The target is glutathione gamma-glutamylcysteinyltransferase from Cyanophyceae.

Target sequence: MKDFDNIQLAEFQQPIRCCNVTALAYAMTSLGFTATVDDIFYVTKLPIASVLDDGMTLAETYDTCVKYVENANLPLTVNLEYFDNPSMTMEKFTDIVEKAVVDANDIHILNFNTKIAHNNPNLEGGHFSLLADYNPSSQEIMIADTNPKRYTRFWKCPIDRMYKACVDKDSACDRSRGMIILQKASLN

Starting nanobody, numbered sequentially along the chain: EVQLVESGGGLVQPGRSLTLSCAASGFTVENVASGWYRQAPGKQRELVAAILRGRTEYADSVKGRFTISRDNAKNSIYLQMNSLRPEDTALYYCAAVVDVNGVSGKYWGQGTQVTVSS

This is the structural model for those sequences.
């Protein structure tokens, strides 16, 4: 399990509808590059309208991440993976998760449909949170959530259900959901 | 209960100034995205100014003339409108995105009328 326990939630008390920006700050900080939600907005010039009028798509969140990494001169690579990509099978996703959770230099931000991920018909919309752990015996992932008031800070989800939640089409665009991958380069 | 109550609208001559106020209750304005919108007759509602923490943003049509601000002690959001023009005539609304019991939503005031006319 990644060591998100040492990051105090109070450091990331965040404006509503800022789960994506909060996830970016959380990911940067866990990689050793302390960042706040305010830093993300300031460095990237992210419009406030993105919070007021609508949420942000996976693509818009990815663009924000790239802009922050570039403008802050961070030694990170940022990749975007859509789950409607034919190569993104359940088997491929499982392999990615198994490798990611044991690598401290590899942070995955998942973008998913909340109704599907939580198996709760009363939930609506998309969400962004961090891949924290995986138990292959139970086939459950652990999510480090950006909104502990609405969800517990750490919650479990069957990996096949998370896969379906990421395959789900985002009504805000003509694509599935997916993930953003931040990797700190290995020097050796 | 989340409430937003606008005040300060009225009839003013072109070139004059008004300050709109938005008193918030049921949540704290300090850490929420909020803004002023306006709707002129026959037009769609548009975002005029927005504030989130230390950042402010404006529609091109009001840049340099309007200023949004927040007073955390009074739990209020303001719109200072200078150099008013007839095209600024509209119903002005305060709005904020607020989380109530884990459910986020956009909340609106009832609006305050600004009329700019000779």
């Amino acid at each position: 399990m990644k060591d998100f326990d040492n990051i105090q939630l109070a450091e990331f008390q965040q404006p509503i509808r800022c789960c994506n920006v909060t996830a970016l700050a959380y990911a940067m900080t866990s990689l050793g590059f302390t960042a706040t939600v305010d830093d993300i907005f300031y460095v990237t010039k992210l419009p406030i309208a993105s919070v007021l009028d609508d949420g942000m798509t996976l693509a818009e969140t990815y663009d924000t991440c790239v802009k922050y990494v570039e403008n802050a001169n961070l030694p990170l690579t940022v990749n975007l993976e859509y789950f409607d990509n034919p190569s993104m099978t359940m088997e491929k996703f499982t392999d990615i998760v198994e490798k990611a959770v044991v690598d401290a230099n590899d942070i995955h931000i998942l973008n998913f449909n909340t109704k599907i991920a939580h198996n709760n018909p009363n939930l609506e919309g998309g969400h962004f949170s961090l891949l924290a752990d995986y138990n292959p015996s139970s086939q459950e992932i652990m999510i480090a959530d950006t909104n502990p008031k609405r969800y517990t800070r750490f919650w479990k989800c069957p990996i096949d259900r998370m896969y379906k939640a990421c395959v789900d089409k985002d009504s805000a665009c003509d694509r599935s959901r997916g993930m953003i991958i931040l990797q700190k380069a290995s020097l050796n | 209960e989340v409430q937003l109550v606008e005040s300060g609208g009225g009839l003013v001559q072109p070139g004059r100034s008004l300050t709109l106020s938005c008193a918030a209750s049921g949540f704290t304005v300090e850490n929420v995205a909020s803004g002023w919108y306006r709707q002129a007759p026959g037009k769609q509602r548009e975002l005029v100014a927005a504030i989130l923490r230390g950042r402010t943003e404006y529609a091109d049509s009001v840049k340099g003339r309007f200023t949004i601000s927040r007073d955390n002690a009074k739990n209020s959001i303001y719109l200072q409108m200078n150099s008013l023009r007839p095209e600024d005539t509209a119903l002005y609304y305060c709005a904020a995105v607020v989380d109530v019991n884990g459910v986020s939503g956009k909340y609106w005031g009832q609006g305050t009328q600004v009329t700019v006319s000779s």

Every structure and binding outcome here was computed, not measured.

The first variant combined R53Q and R55Y in CDR2, and was predicted to bind about as well as the starting design, which remained the baseline. Gln53 still lay against the target's Pro15 but lacked arginine's salt bridge to Asp38 and hydrogen bond to the Gln13 backbone. Tyr55 still covered the target's Phe41 and Ile48 but dropped a bond to the Leu46 backbone. Apparently neither arginine was essential while that packing survived.

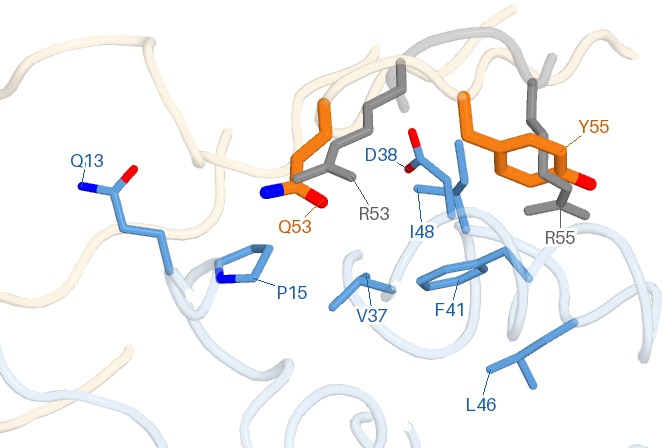
R53Q and R55Y near target Pro15, Asp38, Phe41 and Ile48, with old side chains gray, new ones orange and target residues blue. Throughout, dashed lines are the polar contacts of just the one model drawn; a bond that most other predictions lack is treated as absent in the text.

The D99K and K106W variant, altered in CDR3, was predicted to bind far less tightly than the baseline. Asp99 had rested on the target's Ile16, while Lys106 had bonded to its Leu52 backbone and paired with Asp53. The variant could not be placed reliably on the target, so there were no new contacts to explain the drop.

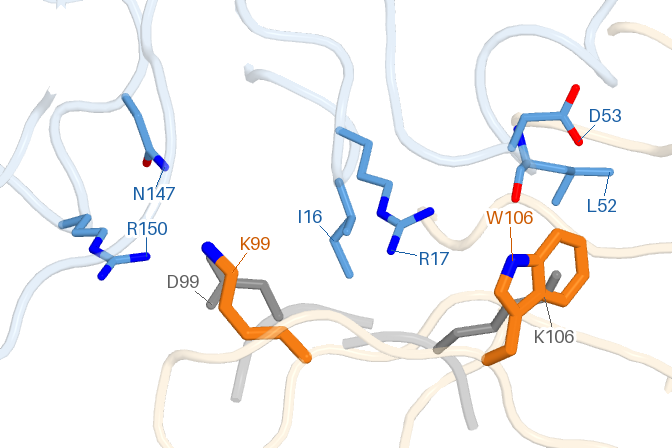
D99K and K106W, with target Ile16, Leu52, Asp53 and Arg150.

When V103K and S104D were applied to CDR3, modelled binding strengthened, and this became the baseline. Val103 had made no consistent contact, whereas Lys103 formed a salt bridge with the target's Glu124. Ser104 had only grazed the target's Ile16 and Arg17; Asp104 settled against both and paired with Arg150, as did the binder's Asp99. Complementary charges probably helped, though the two substitutions were not tested separately.

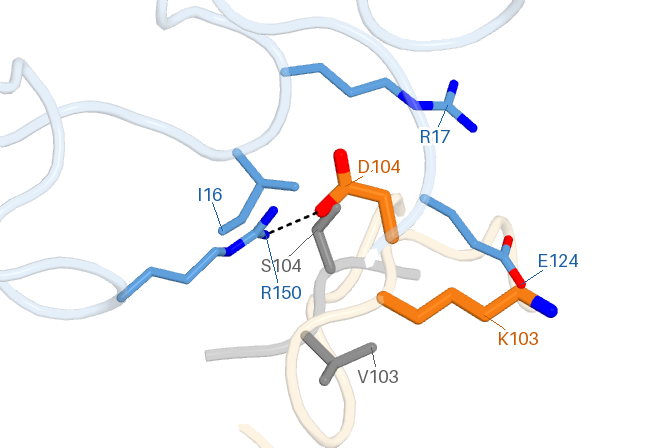
V103K and S104D beside target Ile16, Arg17, Glu124 and Arg150.

For predicted binding, S34Y in CDR1 with E57T in CDR2 was harmful, and the pair was dropped. Tyr34, like serine, only brushed the target's Leu52. Glu57 had lain along the target's Pro47 and Ile48 and hydrogen-bonded to the Ile48 backbone. The shorter threonine kept only the Ile48 packing, which made it the likelier cause.

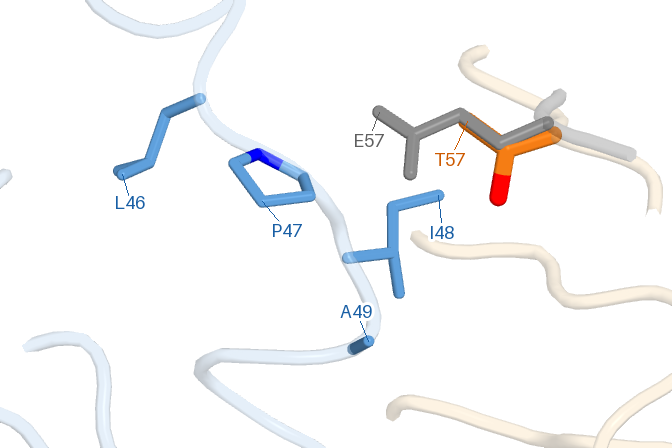
E57T next to target Pro47, Ile48 and Ala49.

Set against the baseline, the CDR3 variant D99E plus G102L was superior in computed binding, and both substitutions were kept. Glu99 preserved the salt bridge to the target's Arg150 and packed against that residue in place of Ile16. Gly102 had scarcely reached the target's Arg150, but leucine leaned on both it and Leu123. Arginine offers a hydrocarbon stalk as well as a charge, and the larger side chains may have used both.

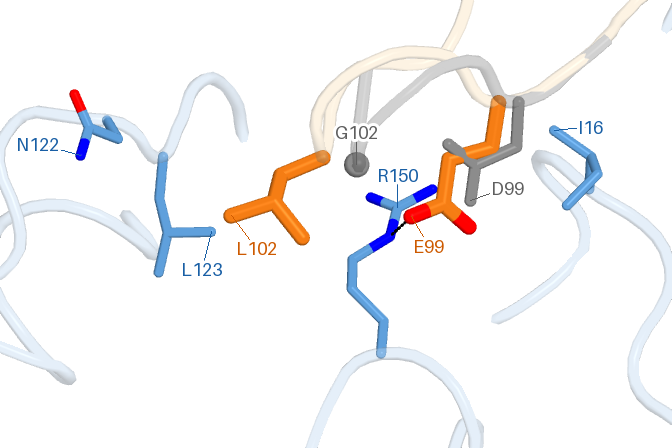
D99E and G102L, with target Ile16, Leu123 and Arg150.

Following G54Q and R55V in CDR2, the nanobody was expected to bind better, so the baseline moved again. In the preceding model, Arg55 had packed only against the target's Phe41, whereas valine met Asp38, Phe41 and Ile48. Gln54 just skimmed the target's Asp38, where glycine had made no lasting contact. A compact hydrophobic side chain plausibly suited this patch, although contacts also shifted elsewhere: the binder's Arg53 gained target Val37, and its Asp104 lost the bridge to target Arg150.

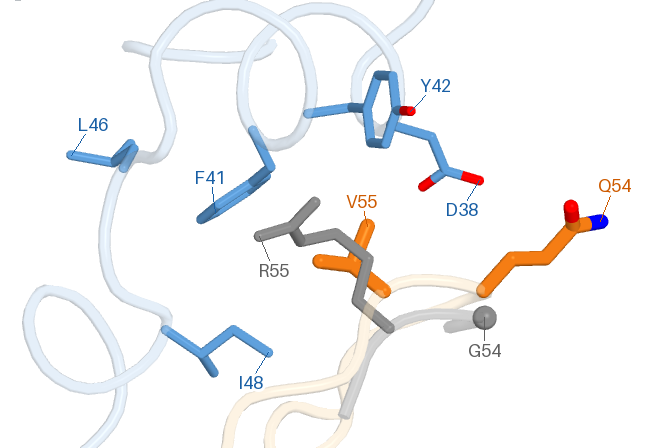
G54Q and R55V near target Asp38, Phe41 and Ile48.

The Q54R and E57L variant bound far less tightly in the prediction and was discarded. Arg54 turned a glancing contact with the target's Asp38 into a salt bridge. Leu57, however, had no side-chain oxygen to accept the hydrogen bond from the target's Ile48 backbone, and hardly reached Ile48 or Ala49. The binder's Tyr37, Val55 and Val97 also lost some packing. Removing Glu57 seemed to cost more than the new charge pair could repay.

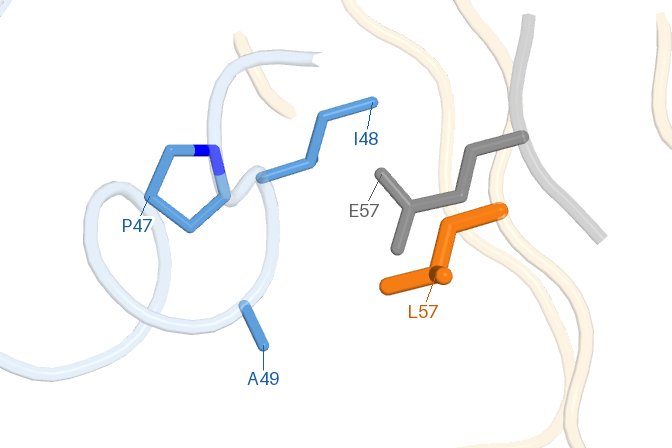
E57L alongside target Pro47, Ile48 and Ala49.

With V97Y and K103S applied to CDR3, predicted binding was essentially unchanged, and the baseline stayed. Tyr97 retained valine's contacts with the target's Ile16, Arg17 and Leu52 and added a hydrogen bond to Arg17. Ser103 gave up the salt bridge to the target's Glu124. A gain may have offset a loss, or neither mattered much.

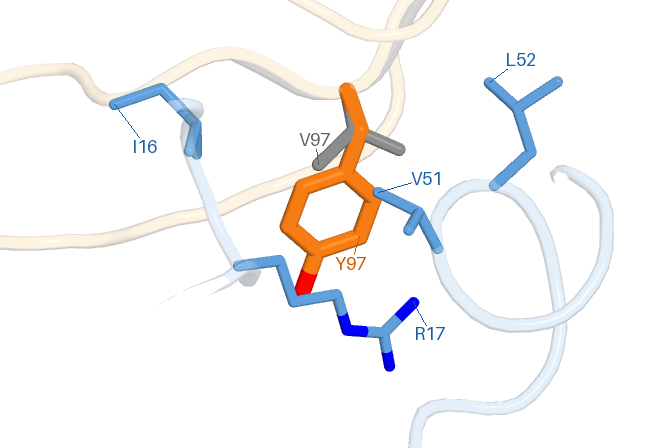
V97Y among target Ile16, Arg17, Val51 and Leu52.

For modelled binding, S34A with K103V was inconsequential, and neither was adopted. Ala34 remained at the fringe of the target's Leu52. Val103 touched the target's Glu124 without lysine's charge pairing, while the binder's Asp104 regained its bridge to target Arg150. This suggested that the Lys103 salt bridge was replaceable.

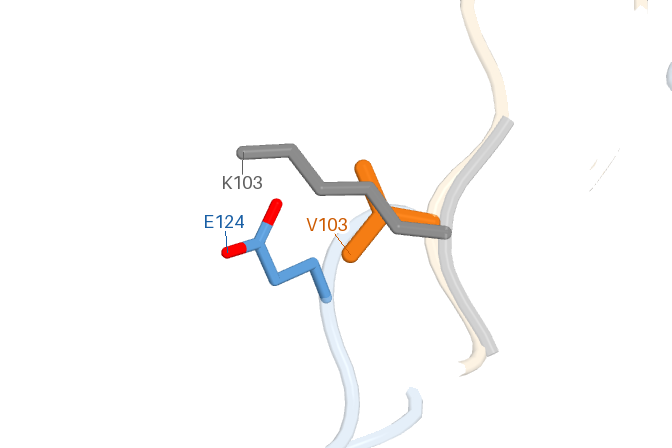
K103V beside target Glu124.

Compared with the baseline, the variant carrying A33E in CDR1 and E99M in CDR3 was inferior in predicted binding and was set aside. Glu33 kept alanine's contacts with the target's Val51 and Leu52, reached Pro15 and Ile16, and bonded to the Ile16 backbone. Met99 held on to the target's Ile16 but lost Arg150, against which the binder's Leu102 also stopped packing. Either releasing Arg150 or putting a charge among nonpolar residues could have been responsible.

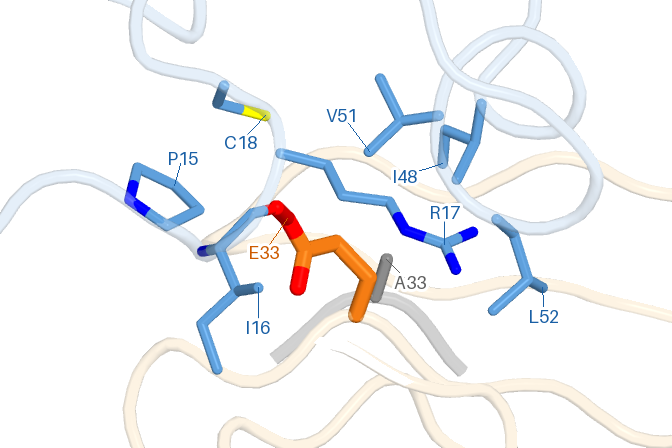
A33E, with target Pro15, Ile16, Val51 and Leu52.

After R53G and E99F, the nanobody was predicted to bind far worse, so the baseline stood. Arg53 had contacted the target's Pro15, Val37 and Asp38, forming a salt bridge with the last; glycine left only a faint touch on Asp38. Phe99 still lay against the target's Ile16 and Arg150 but could not form glutamate's salt bridge. Weakening the hold of both CDR2 and CDR3 probably explained the size of the drop.

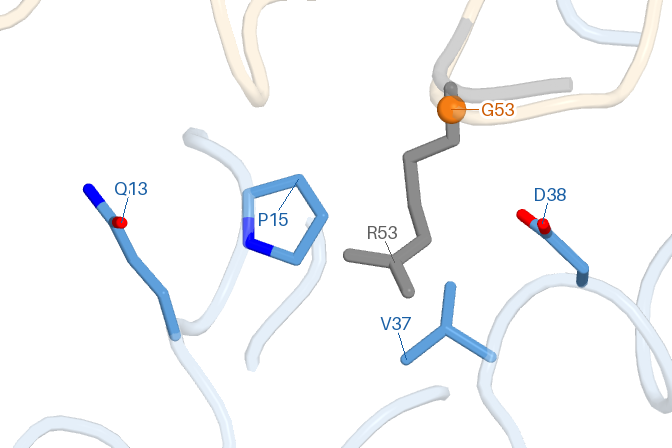
R53G near target Pro15, Val37 and Asp38.

The CDR2 variant L52A plus Q54D was computed to bind far less tightly and was not kept. The binder's Leu52 had spanned the target's Pro15, Phe41 and Ile48, but alanine reached only Ile48. Asp54 replaced a neutral side chain with a negative charge close to the target's Asp38. Lost hydrophobic packing and charge repulsion were both plausible contributors.

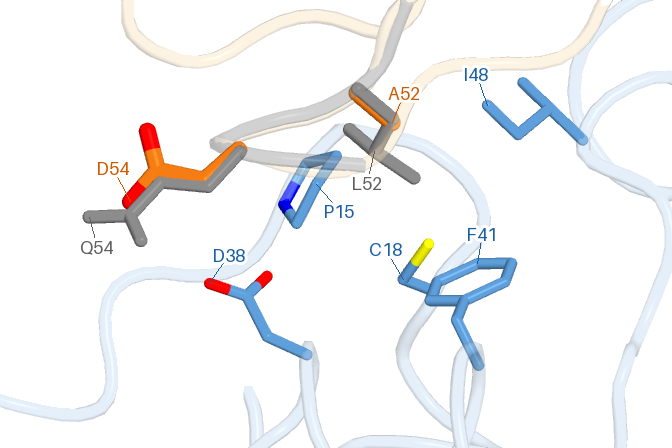
L52A and Q54D, with target Pro15, Asp38, Phe41 and Ile48.

When E57F and K106L were introduced, predicted binding weakened, leaving the baseline in place. Phe57 only grazed the target's Ile48, without glutamate's backbone hydrogen bond or Pro47 contact. Leu106 stayed against the target's Leu52 but lost lysine's bond to that backbone and its salt bridge to Asp53. Both sites shed polar contacts, so this variant alone could not assign the blame.

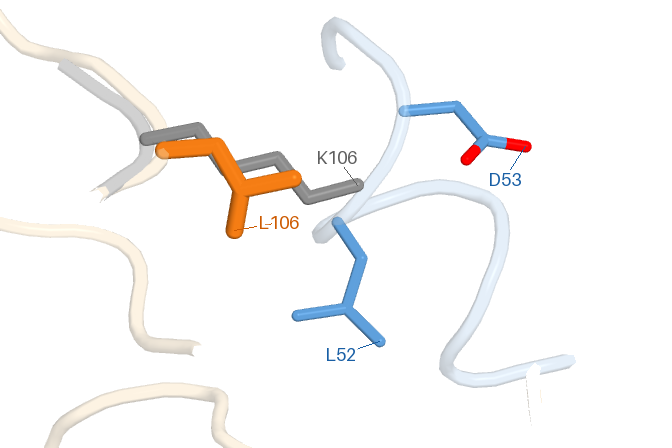
K106L next to target Leu52 and Asp53.

For computed binding, V32I in CDR1 with K106L was beneficial, and the pair joined the baseline. Ile32 reached the target's Ile16, where valine had made no stable contact. Leu106 again kept only its packing against target Leu52, which the binder's framework Leu47 now also met, while framework Tyr37 let go of target Asp53. Added hydrophobic contact apparently outweighed the polar losses, which pointed to E57F as the previous variant's problem.

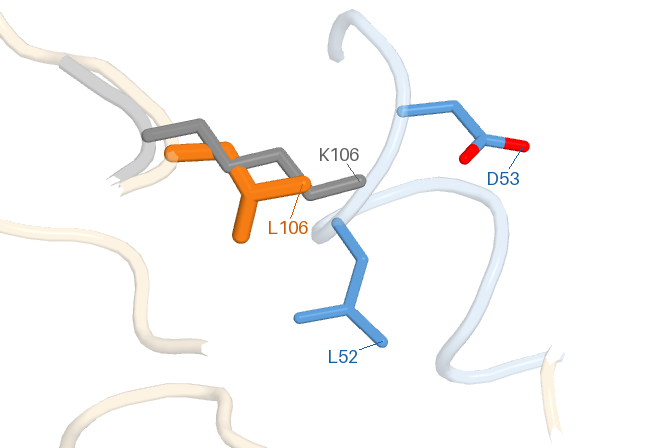
K106L, with target Leu52 and Asp53.

Against that baseline, the CDR2 variant L52I plus R53H was indistinguishable in predicted binding and was not carried forward. Ile52 covered the target's Pro15, Phe41 and Ile48 just as leucine had. His53 kept arginine's packing against the target's Val37 and Asp38, with a hydrogen bond to Asp38 replacing the salt bridge. Both seemed to do much the same job as their predecessors.

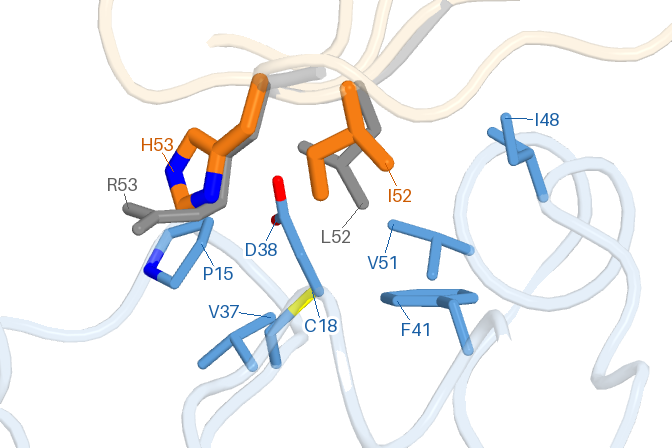
L52I and R53H near target Pro15, Val37, Asp38, Phe41 and Ile48.

The best design overall therefore carried V32I, G54Q, R55V, D99E, G102L, V103K, S104D and K106L, and was predicted to bind far better than the starting nanobody.

Final sequence: EVQLVESGGGLVQPGRSLTLSCAASGFTVENIASGWYRQAPGKQRELVAAILRQVTEYADSVKGRFTISRDNAKNSIYLQMNSLRPEDTALYYCAAVVEVNLKDGLYWGQGTQVTVSS

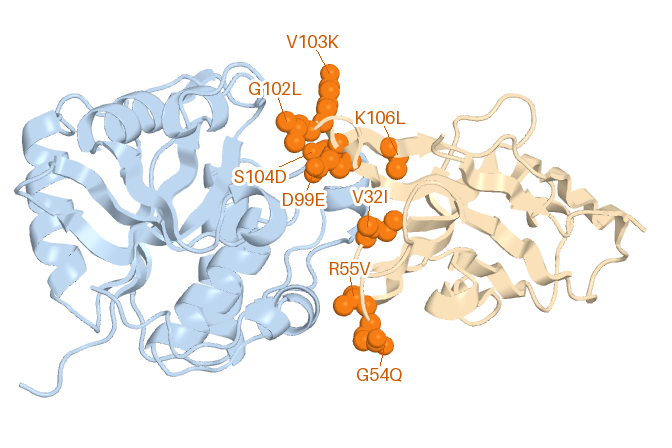
The final complex, with the target pale blue, the binder pale orange and side chains that differ from the start as orange spheres.

Because substitutions came in pairs, the preferences at single positions are inferences. The predictions favored hydrophobic cover over the target's Pro15, Phe41 and Ile48, supplied by leucine or isoleucine at binder position 52 and valine at 55. They also favored nonpolar contact with the target's Ile16 and Leu52, made in the best design by the binder's Ile32, Ala33, Leu47, Val97 and Leu106.

Among polar contacts, they favored the binder's Glu57 bonding to the target's Ile48 backbone, and an acidic residue at 99 pairing with target Arg150, with binder Leu102 alongside. Binder Asp104 sat well beside the target's Ile16 and Arg17. Position 53 accepted arginine, histidine or glutamine, and the salt bridges from 103 and 106 appeared dispensable.

The changes to avoid in the binder were replacing Glu57, removing the acid at 99, cutting 52 or 53 down to alanine or glycine, and possibly placing a negative charge at 33 or 54. Each appeared only in variants predicted to bind more weakly, even when new contacts formed elsewhere.